# A minibinder interface on an Orbiliaceae DUF7143 protein

An aspartate set in a helix among leucines and threonines marked the binding site on the target, a DUF7143 domain-containing protein from Orbiliaceae. All structures and binding effects described here were predicted, and none was measured.

Target sequence: MHIPTLLTALTLLPSSLSLSIPFISRRQSPCFIIGSTPLPAETLKIANDLASTVTCDVSVRPLQNIPDTISGGVKFSSINFENSDLLPLDFALTTFSTPSPPSSASLTLFTNRLNTYLSQEAAVRSIGGSLSIKAPKFFLAFQVARIKTSRGIAITDPGQTVEHLLEKVIKNAGRVSQVTKDEITRLAKDL

Starting minibinder, 63 residues: MTEDEKALYLELIFLAKDGTITPAQRKTLRRLRRIGDADEDATDRRRRAANGLPPADDDELEA

Structure prediction before any mutation:
């Protein structure tokens, strides 16, 4: 029995070198993905893109027992549509309003608000929960697109234009007055 | 809904968001909601009839 084979096996036993590498090559799972329901590909991409930006507070569970999500100091719990007696889109219209024209609104604030809603939607989907969050989420995306367009910032993704996101808001409006839909349609032209 | 009622609806949802809405104003908001829902239902019935479609089943409208 040759001792050199044991030294070669010891070199292979420092597969601890190999073991320490696999965890480094993998991105951390987003802290807000708490369920095992498979996510749509677009939702999974959004969740992974937010993993380093959005943090979680597990001591606060504002929506369907999901941890609170925080982006740039903005907490979902502070802007949660379910804390309001208003219908989801009426809440969004009143809470996420912009000046006219929207160019002077804070793109950073609206992006952080959107990030908290995107992370909560991904979390809701991961547990197979209620998707009433889609209405205020699409409205926040619509407001971000309005701010960008008003500032002359190019939107290269055709799925993120004001016109496209207006269609998404209306499709996902749920039970809401036609007055609210008409007002949001007017906002699409107030750039 | 009339143009004045539409303007009032928008005013009332902002008052509700600000927490300054009175109980009487909240009752008005609910009333305007019911008028708006009825207007949408009537419009949908006209659209379906014009397209040769049957009236929507009440059970289907609730789903």
């Amino acid at each position: 029995m040759h001792i050199p084979t044991l030294l070669t096996a010891l070199t292979l036993l420092p597969s601890s070198l190999s073991l320490s590498i696999p965890f480094i090559s993998r991105r951390q799972s987003p802290c807000f993905i708490i369920g095992s329901t498979p996510l749509p590909a677009e939702t999974l991409k959004i969740a992974n893109d937010l993993a380093s930006t959005v943090t979680c507070d597990v001591s606060v569970r504002p929506l369907q027992n999901i941890p609170d999500t925080i982006s740039g100091g903005v907490k979902f719990s502070s802007i949660n549509f379910e804390n309001s007696d208003l219908l989801p889109l009426d809440f969004a219209l009143t809470t996420f309003s912009t000046p006219s024209p929207p160019s002077s609104a804070s793109l950073t604030l609206f992006t952080n608000r959107l990030n908290t809603y995107l992370s909560q939607e991904a979390a809701v989907r991961s547990i197979g929960g209620s998707l009433s969050i889609k209405a205020p989420k699409f409205f926040l995306a619509f407001q971000v697109a309005r701010i960008k367009t008003s500032r002359g910032i190019a939107i290269t993704d055709p799925g993120q234009t004001v016109e496209h996101l207006l269609e998404k808001v209306i499709k996902n409006a749920g039970r809401v007055s036609q007055v609210t839909k008409d007002e949001i349609t007017r906002l699409a032209k107030d750039l | 809904m009339t143009e004045d009622e539409k303007a009032l609806y928008l005013e009332l949802i902002f008052l509700a968001k600000d927490g300054t809405i009175t109980p009487a104003q909240r009752k008005t908001l609910r009333r305007l909601r019911r008028i708006g829902d009825a207007d949408e239902d009537a419009t949908d019935r006209r659209r379906r009839a014009a397209n040769g479609l049957p009236p929507a089943d009440d059970d289907e409208l609730e789903a």

That aspartate, target Asp90, formed a hydrogen bond with Tyr9 on binder helix 1 and a salt bridge with Arg33 on binder helix 2. Each candidate was made from, and compared with, the best design so far, called the template.

## The middle of helix 1

What I13N produced was far weaker predicted binding. Binder Ile13 had rested against target Leu86, Asp90 and Thr94, whereas the asparagine variant could not be placed reliably. A small polar amide was probably a poor substitute for that nonpolar surface.

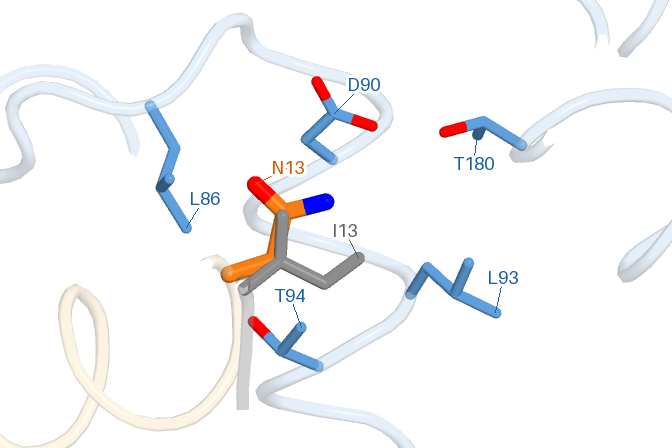
I13N near target Leu86, Asp90 and Thr94, with the old side chain gray, the new one orange and target residues blue. Throughout, dashed lines are the polar contacts of just the one model drawn; only those that persist from model to model count as bonds in the text.

The pairing of I13Q and K17I with the target was computed to be strongly unfavorable. Binder Ile13 and Lys17 had both touched target Thr94, and no dependable binding arrangement emerged without them. A polar residue at position 13 was again suspect, but the two edits could not be separated.

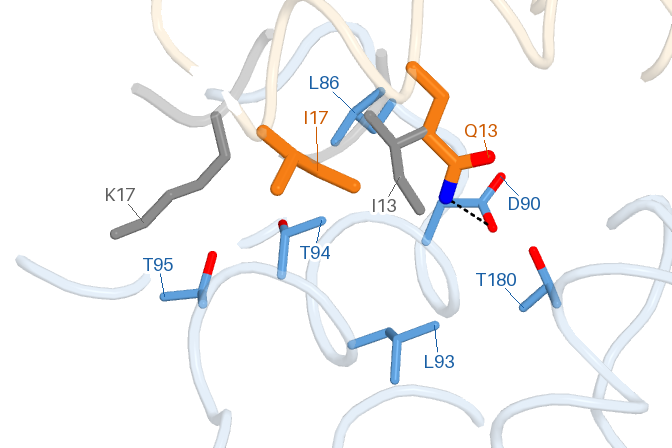
I13Q and K17I beside target Leu86, Asp90, Thr94 and Thr95.

For I13K, the predicted binding verdict was strongly unfavorable. The binder's position on the target became uncertain. Lysine offered a hydrocarbon stem but ended in a charge, which suggested that the patch around target Leu86 needed a nonpolar partner despite the nearby Asp90.

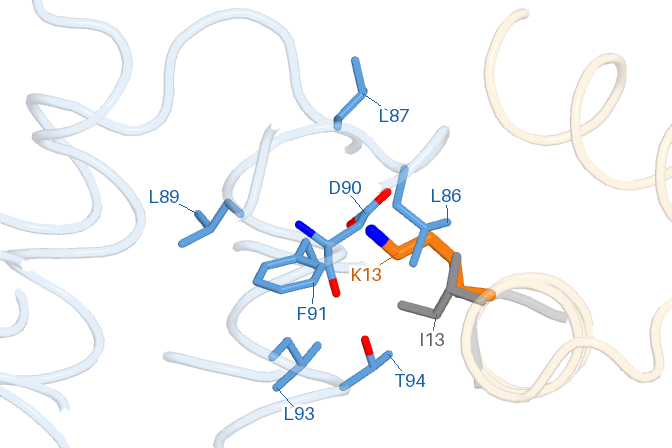
I13K laid onto the template's pose, among target Leu86, Asp90, Leu93 and Thr94.

The candidate carrying F14K was modelled as strongly destabilizing for binding. Binder Phe14 had lain against target Thr94, and the lysine variant found no convincing placement. A flexible, charged chain presumably could not cover the threonine as the ring had.

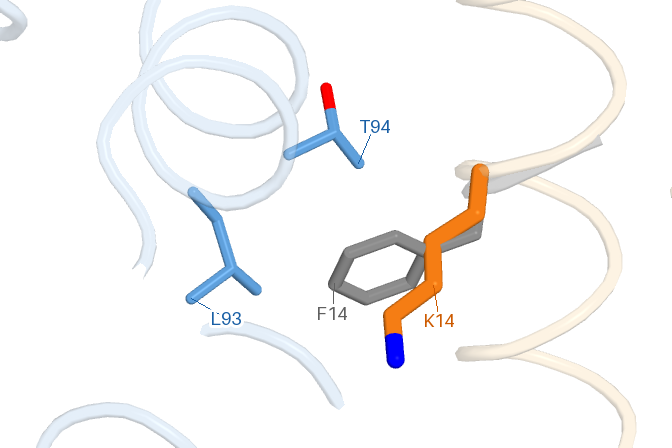
F14K beside target Leu93 and Thr94.

## Helix 2 charges and the flanks of helix 1

D41R produced tighter predicted binding, and this candidate became the template. Neither aspartate nor arginine at this helix 2 position held a steady target contact, so the contacts did not explain the gain. A change in the charge balance of this acidic stretch of the binder was one possibility.

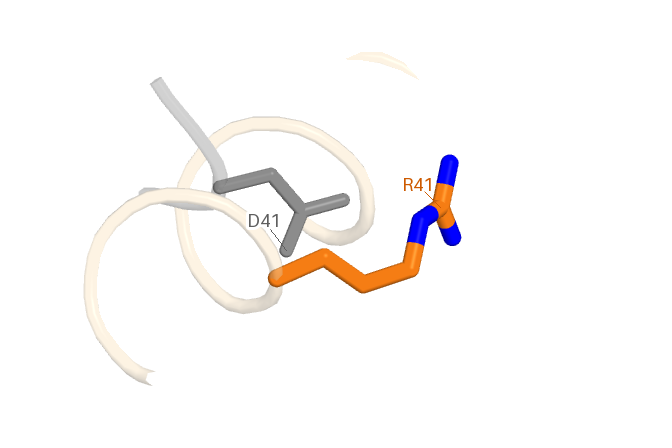
D41R, with no target residue close enough to be drawn.

Set against the target, E40K was predicted to be highly unfavorable. Binder Glu40 had formed a salt bridge with target Lys181, and the edit put a positive charge beside that same lysine. Repulsion was the likely cost.

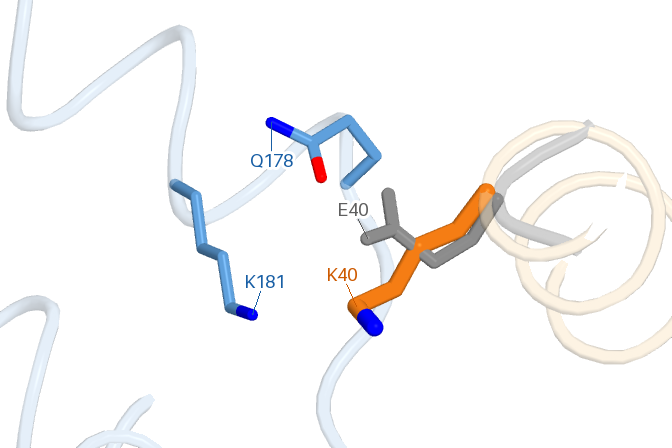
E40K near target Gln178 and Lys181, with the old binder laid onto the new pose.

Looking at F14L, the computed verdict was much weaker binding. With leucine replacing the ring that had met target Thr94, the complex had no reliable geometry. Since lysine had also fared badly, binder position 14 seemed to need the size or flat shape of phenylalanine as well as its nonpolar character.

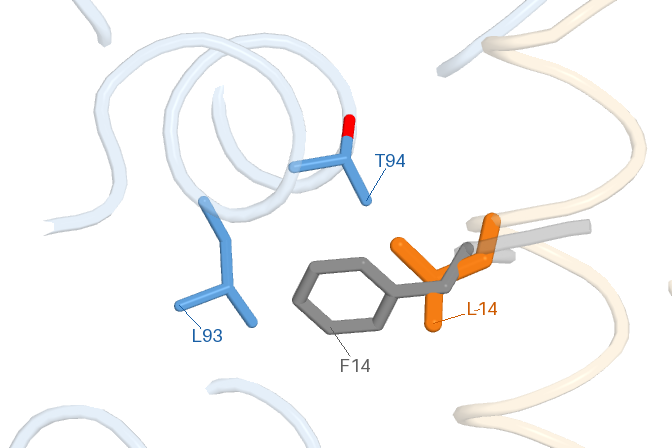
F14L next to target Leu93 and Thr94.

The R26H candidate was predicted to be about neutral for binding and was not carried forward. Binder Arg26 had only grazed target Asp85, and histidine made no lasting contact. The salt bridge from binder Arg33 to target Asp90 also disappeared, suggesting that neither interaction contributed much.

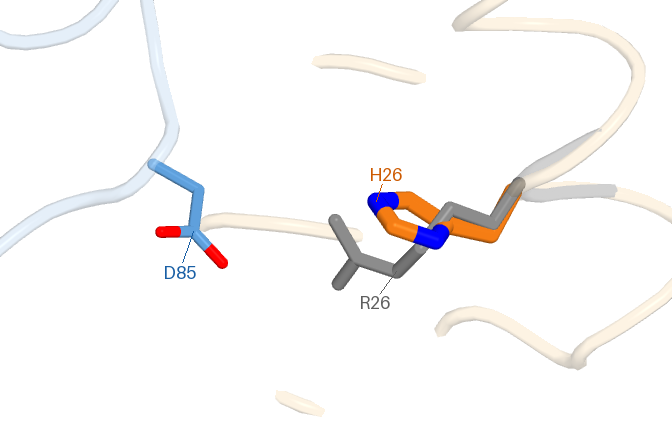
R26H near target Asp85.

What K6I produced was a large drop in predicted binding. Binder Lys6 had leaned on target Val179, and the isoleucine variant could not be positioned with confidence. Although isoleucine might seem a natural partner for valine, lysine's reach, charge or greater preference for helices may have mattered more.

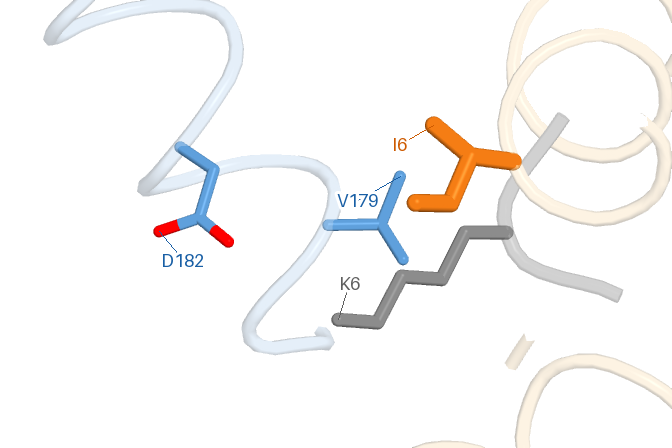
K6I beside target Val179 and Asp182.

## Around the target's Arg175 loop

Together, D37E and D39E were favorable for predicted binding, and both joined D41R in the template. Binder Asp37 had formed a salt bridge with target Arg175, whereas Glu37 lay against that arginine. Position 39 had no steady contact before or after. Elsewhere, binder Arg33 traded its salt bridge with target Asp90 for a hydrogen bond to the backbone of target Asp85, and binder Tyr9 left target Ser177. The longer side chains may have fitted better while keeping their charge, but neither edit could be credited alone.

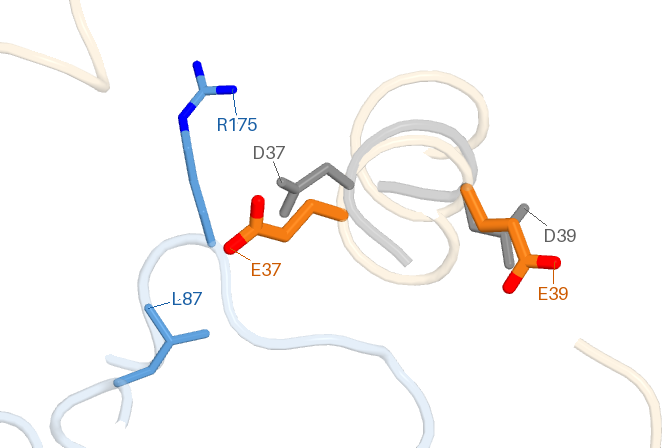
D37E and D39E with target Leu87 and Arg175.

For K17R with G36E, the modelled binding verdict was strongly unfavorable. Binder Arg17 kept the lysine's contacts with target Thr94 and Thr95, reached Phe91 and hydrogen-bonded to Thr95. Where binder Gly36 had just brushed target Ser177, glutamate hydrogen-bonded to it and to the backbone of Gln178. Binder Tyr9 also regained Ser177.

However, binder Arg33 lost its bond to target Asp85, and binder Glu40 its bridge to target Lys181. A side chain at position 36 may have disturbed the seating of helix 2, though neither edit was tested alone. Added contacts did not guarantee a better prediction.

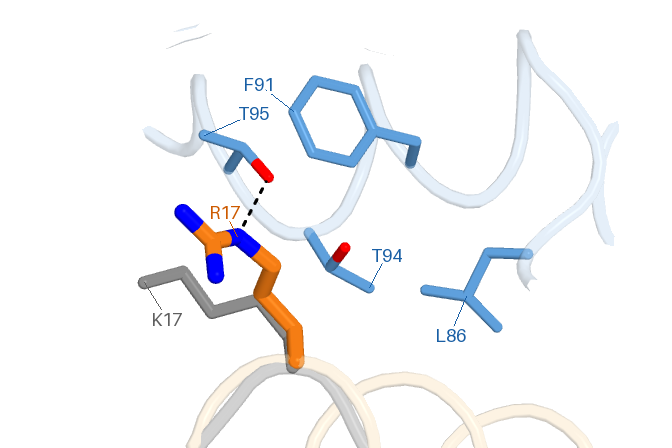
K17R among target Leu86, Phe91, Thr94 and Thr95.

## Helix 1 against target Val179

The candidate with L10K was computed to be highly destabilizing for binding. Binder Leu10 had nestled against target Val179 and Glu183, and lysine left no trustworthy bound structure. Any attraction to the glutamate apparently could not repay the loss of nonpolar contact with the valine.

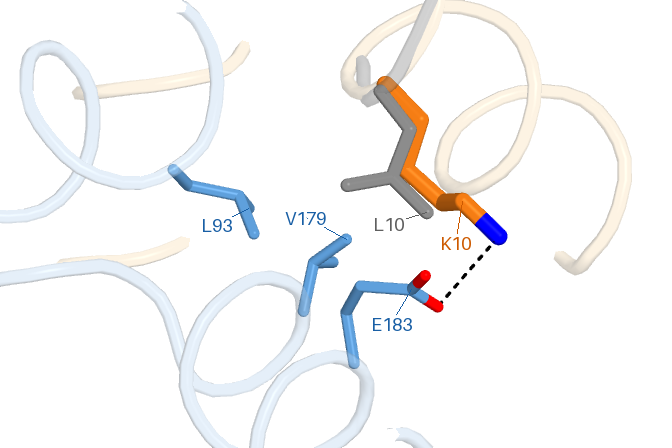
L10K near target Leu93, Val179 and Glu183.

Y9M produced far weaker predicted binding. Binder Tyr9 had spanned target Asp90 and Val179, hydrogen-bonding to the aspartate, while methionine touched only Ser177. Binder Met1, Ile13 and Arg33 also lost their respective contacts with target Val179, Thr94 and Asp85. The tyrosine's ring and hydroxyl probably helped hold the wider interface in register.

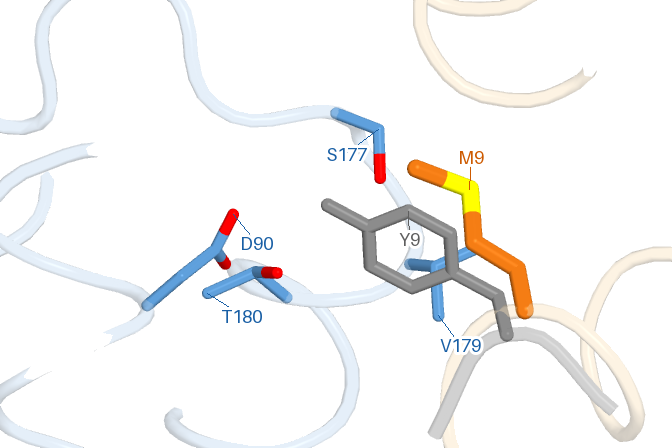
Y9M among target Asp90, Ser177, Val179 and Thr180.

## Helix 2 beside target Arg175, Lys181 and Ile170

Against the target, R41Q was predicted to be very unfavorable. In this template, binder Arg41 lay against target Arg175 despite their like charges, and glutamine scarcely reached it. Arginines can stack their flat ends, which might explain why arginine outperformed both glutamine and aspartate, although no such contact was steady when D41R was introduced.

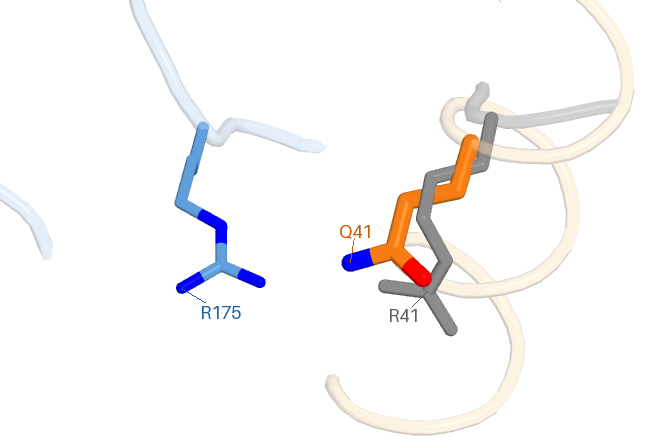
R41Q beside target Arg175.

Looking at E40S, the predicted binding verdict was strongly favorable, and the candidate became the template. Binder Ser40 replaced the salt bridge to target Lys181 with a hydrogen bond and settled against target Val176 and Gln178. The binder shifted, its Gly36 forming a backbone-to-backbone hydrogen bond with Gln178 and its Tyr9 returning to target Ser177, although its Arg33 approached the like charge of target Arg175. The small serine probably let helix 2 sit closer while still offering Lys181 an oxygen, which a lysine side chain could not do.

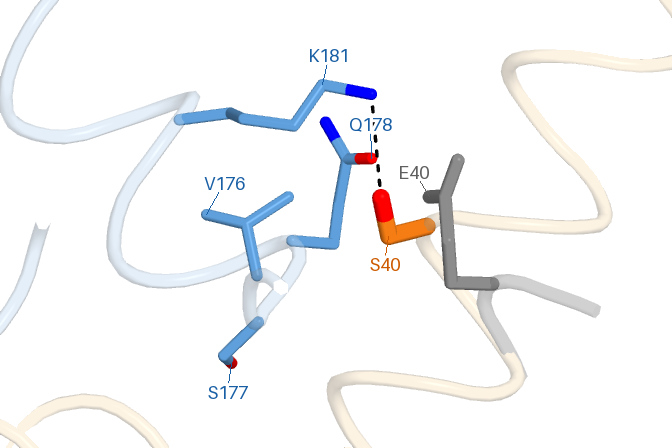
E40S with target Val176, Ser177, Gln178 and Lys181.

The R47T candidate was modelled as roughly neutral for binding, so the template kept arginine. Binder Arg47 had made only glancing contact with target Ile170, and threonine made none that persisted. The position appeared to be peripheral.

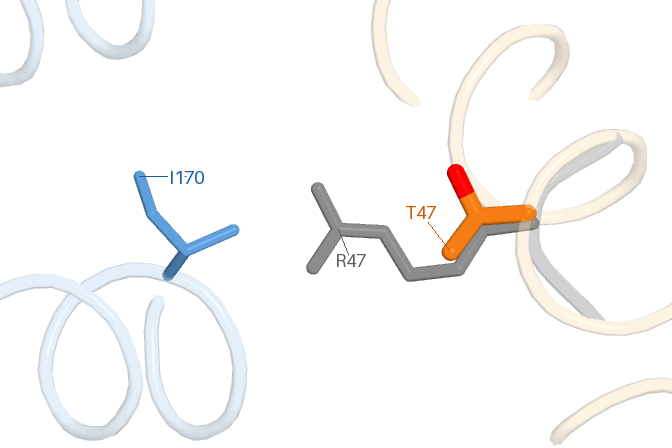
R47T near target Ile170.

## The whole interface

The best design was the E40S candidate, which also carried D37E, D39E and D41R. Its predicted binding was far better than that of the start, and its interface was modelled with confidence.

Final sequence: MTEDEKALYLELIFLAKDGTITPAQRKTLRRLRRIGEAESRATDRRRRAANGLPPADDDELEA

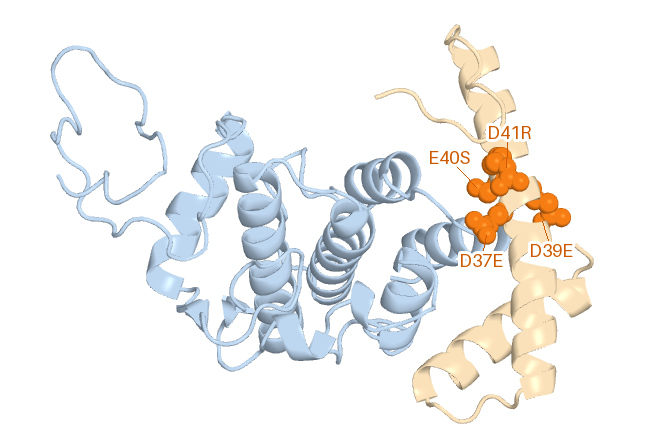
The final complex, with the target pale blue, the binder pale orange and side chains that differ from the start as orange spheres.

On binder helix 1, the predictions favored Tyr9 hydrogen-bonded to target Asp90, nonpolar Leu10 against Val179, nonpolar Ile13 against Leu86, and aromatic Phe14 over Thr94. Lysine was preferred to isoleucine at position 6.

On binder helix 2, they favored a small polar serine at 40, arginine at 41, and glutamates at 37 and 39, tested only as a pair. In the final model, binder Glu37 paired with target Arg175, binder Gly36 and Thr43 hydrogen-bonded to target Gln178, and binder Ser40 and Asp44 engaged target Lys181. Positions 26 and 47 tolerated the edits tried.

The predictions argued against polar or charged residues at binder position 13, lysine at 10, loss of the rings at 9 or 14, K17R combined with G36E, and a positive charge at 40 facing target Lys181.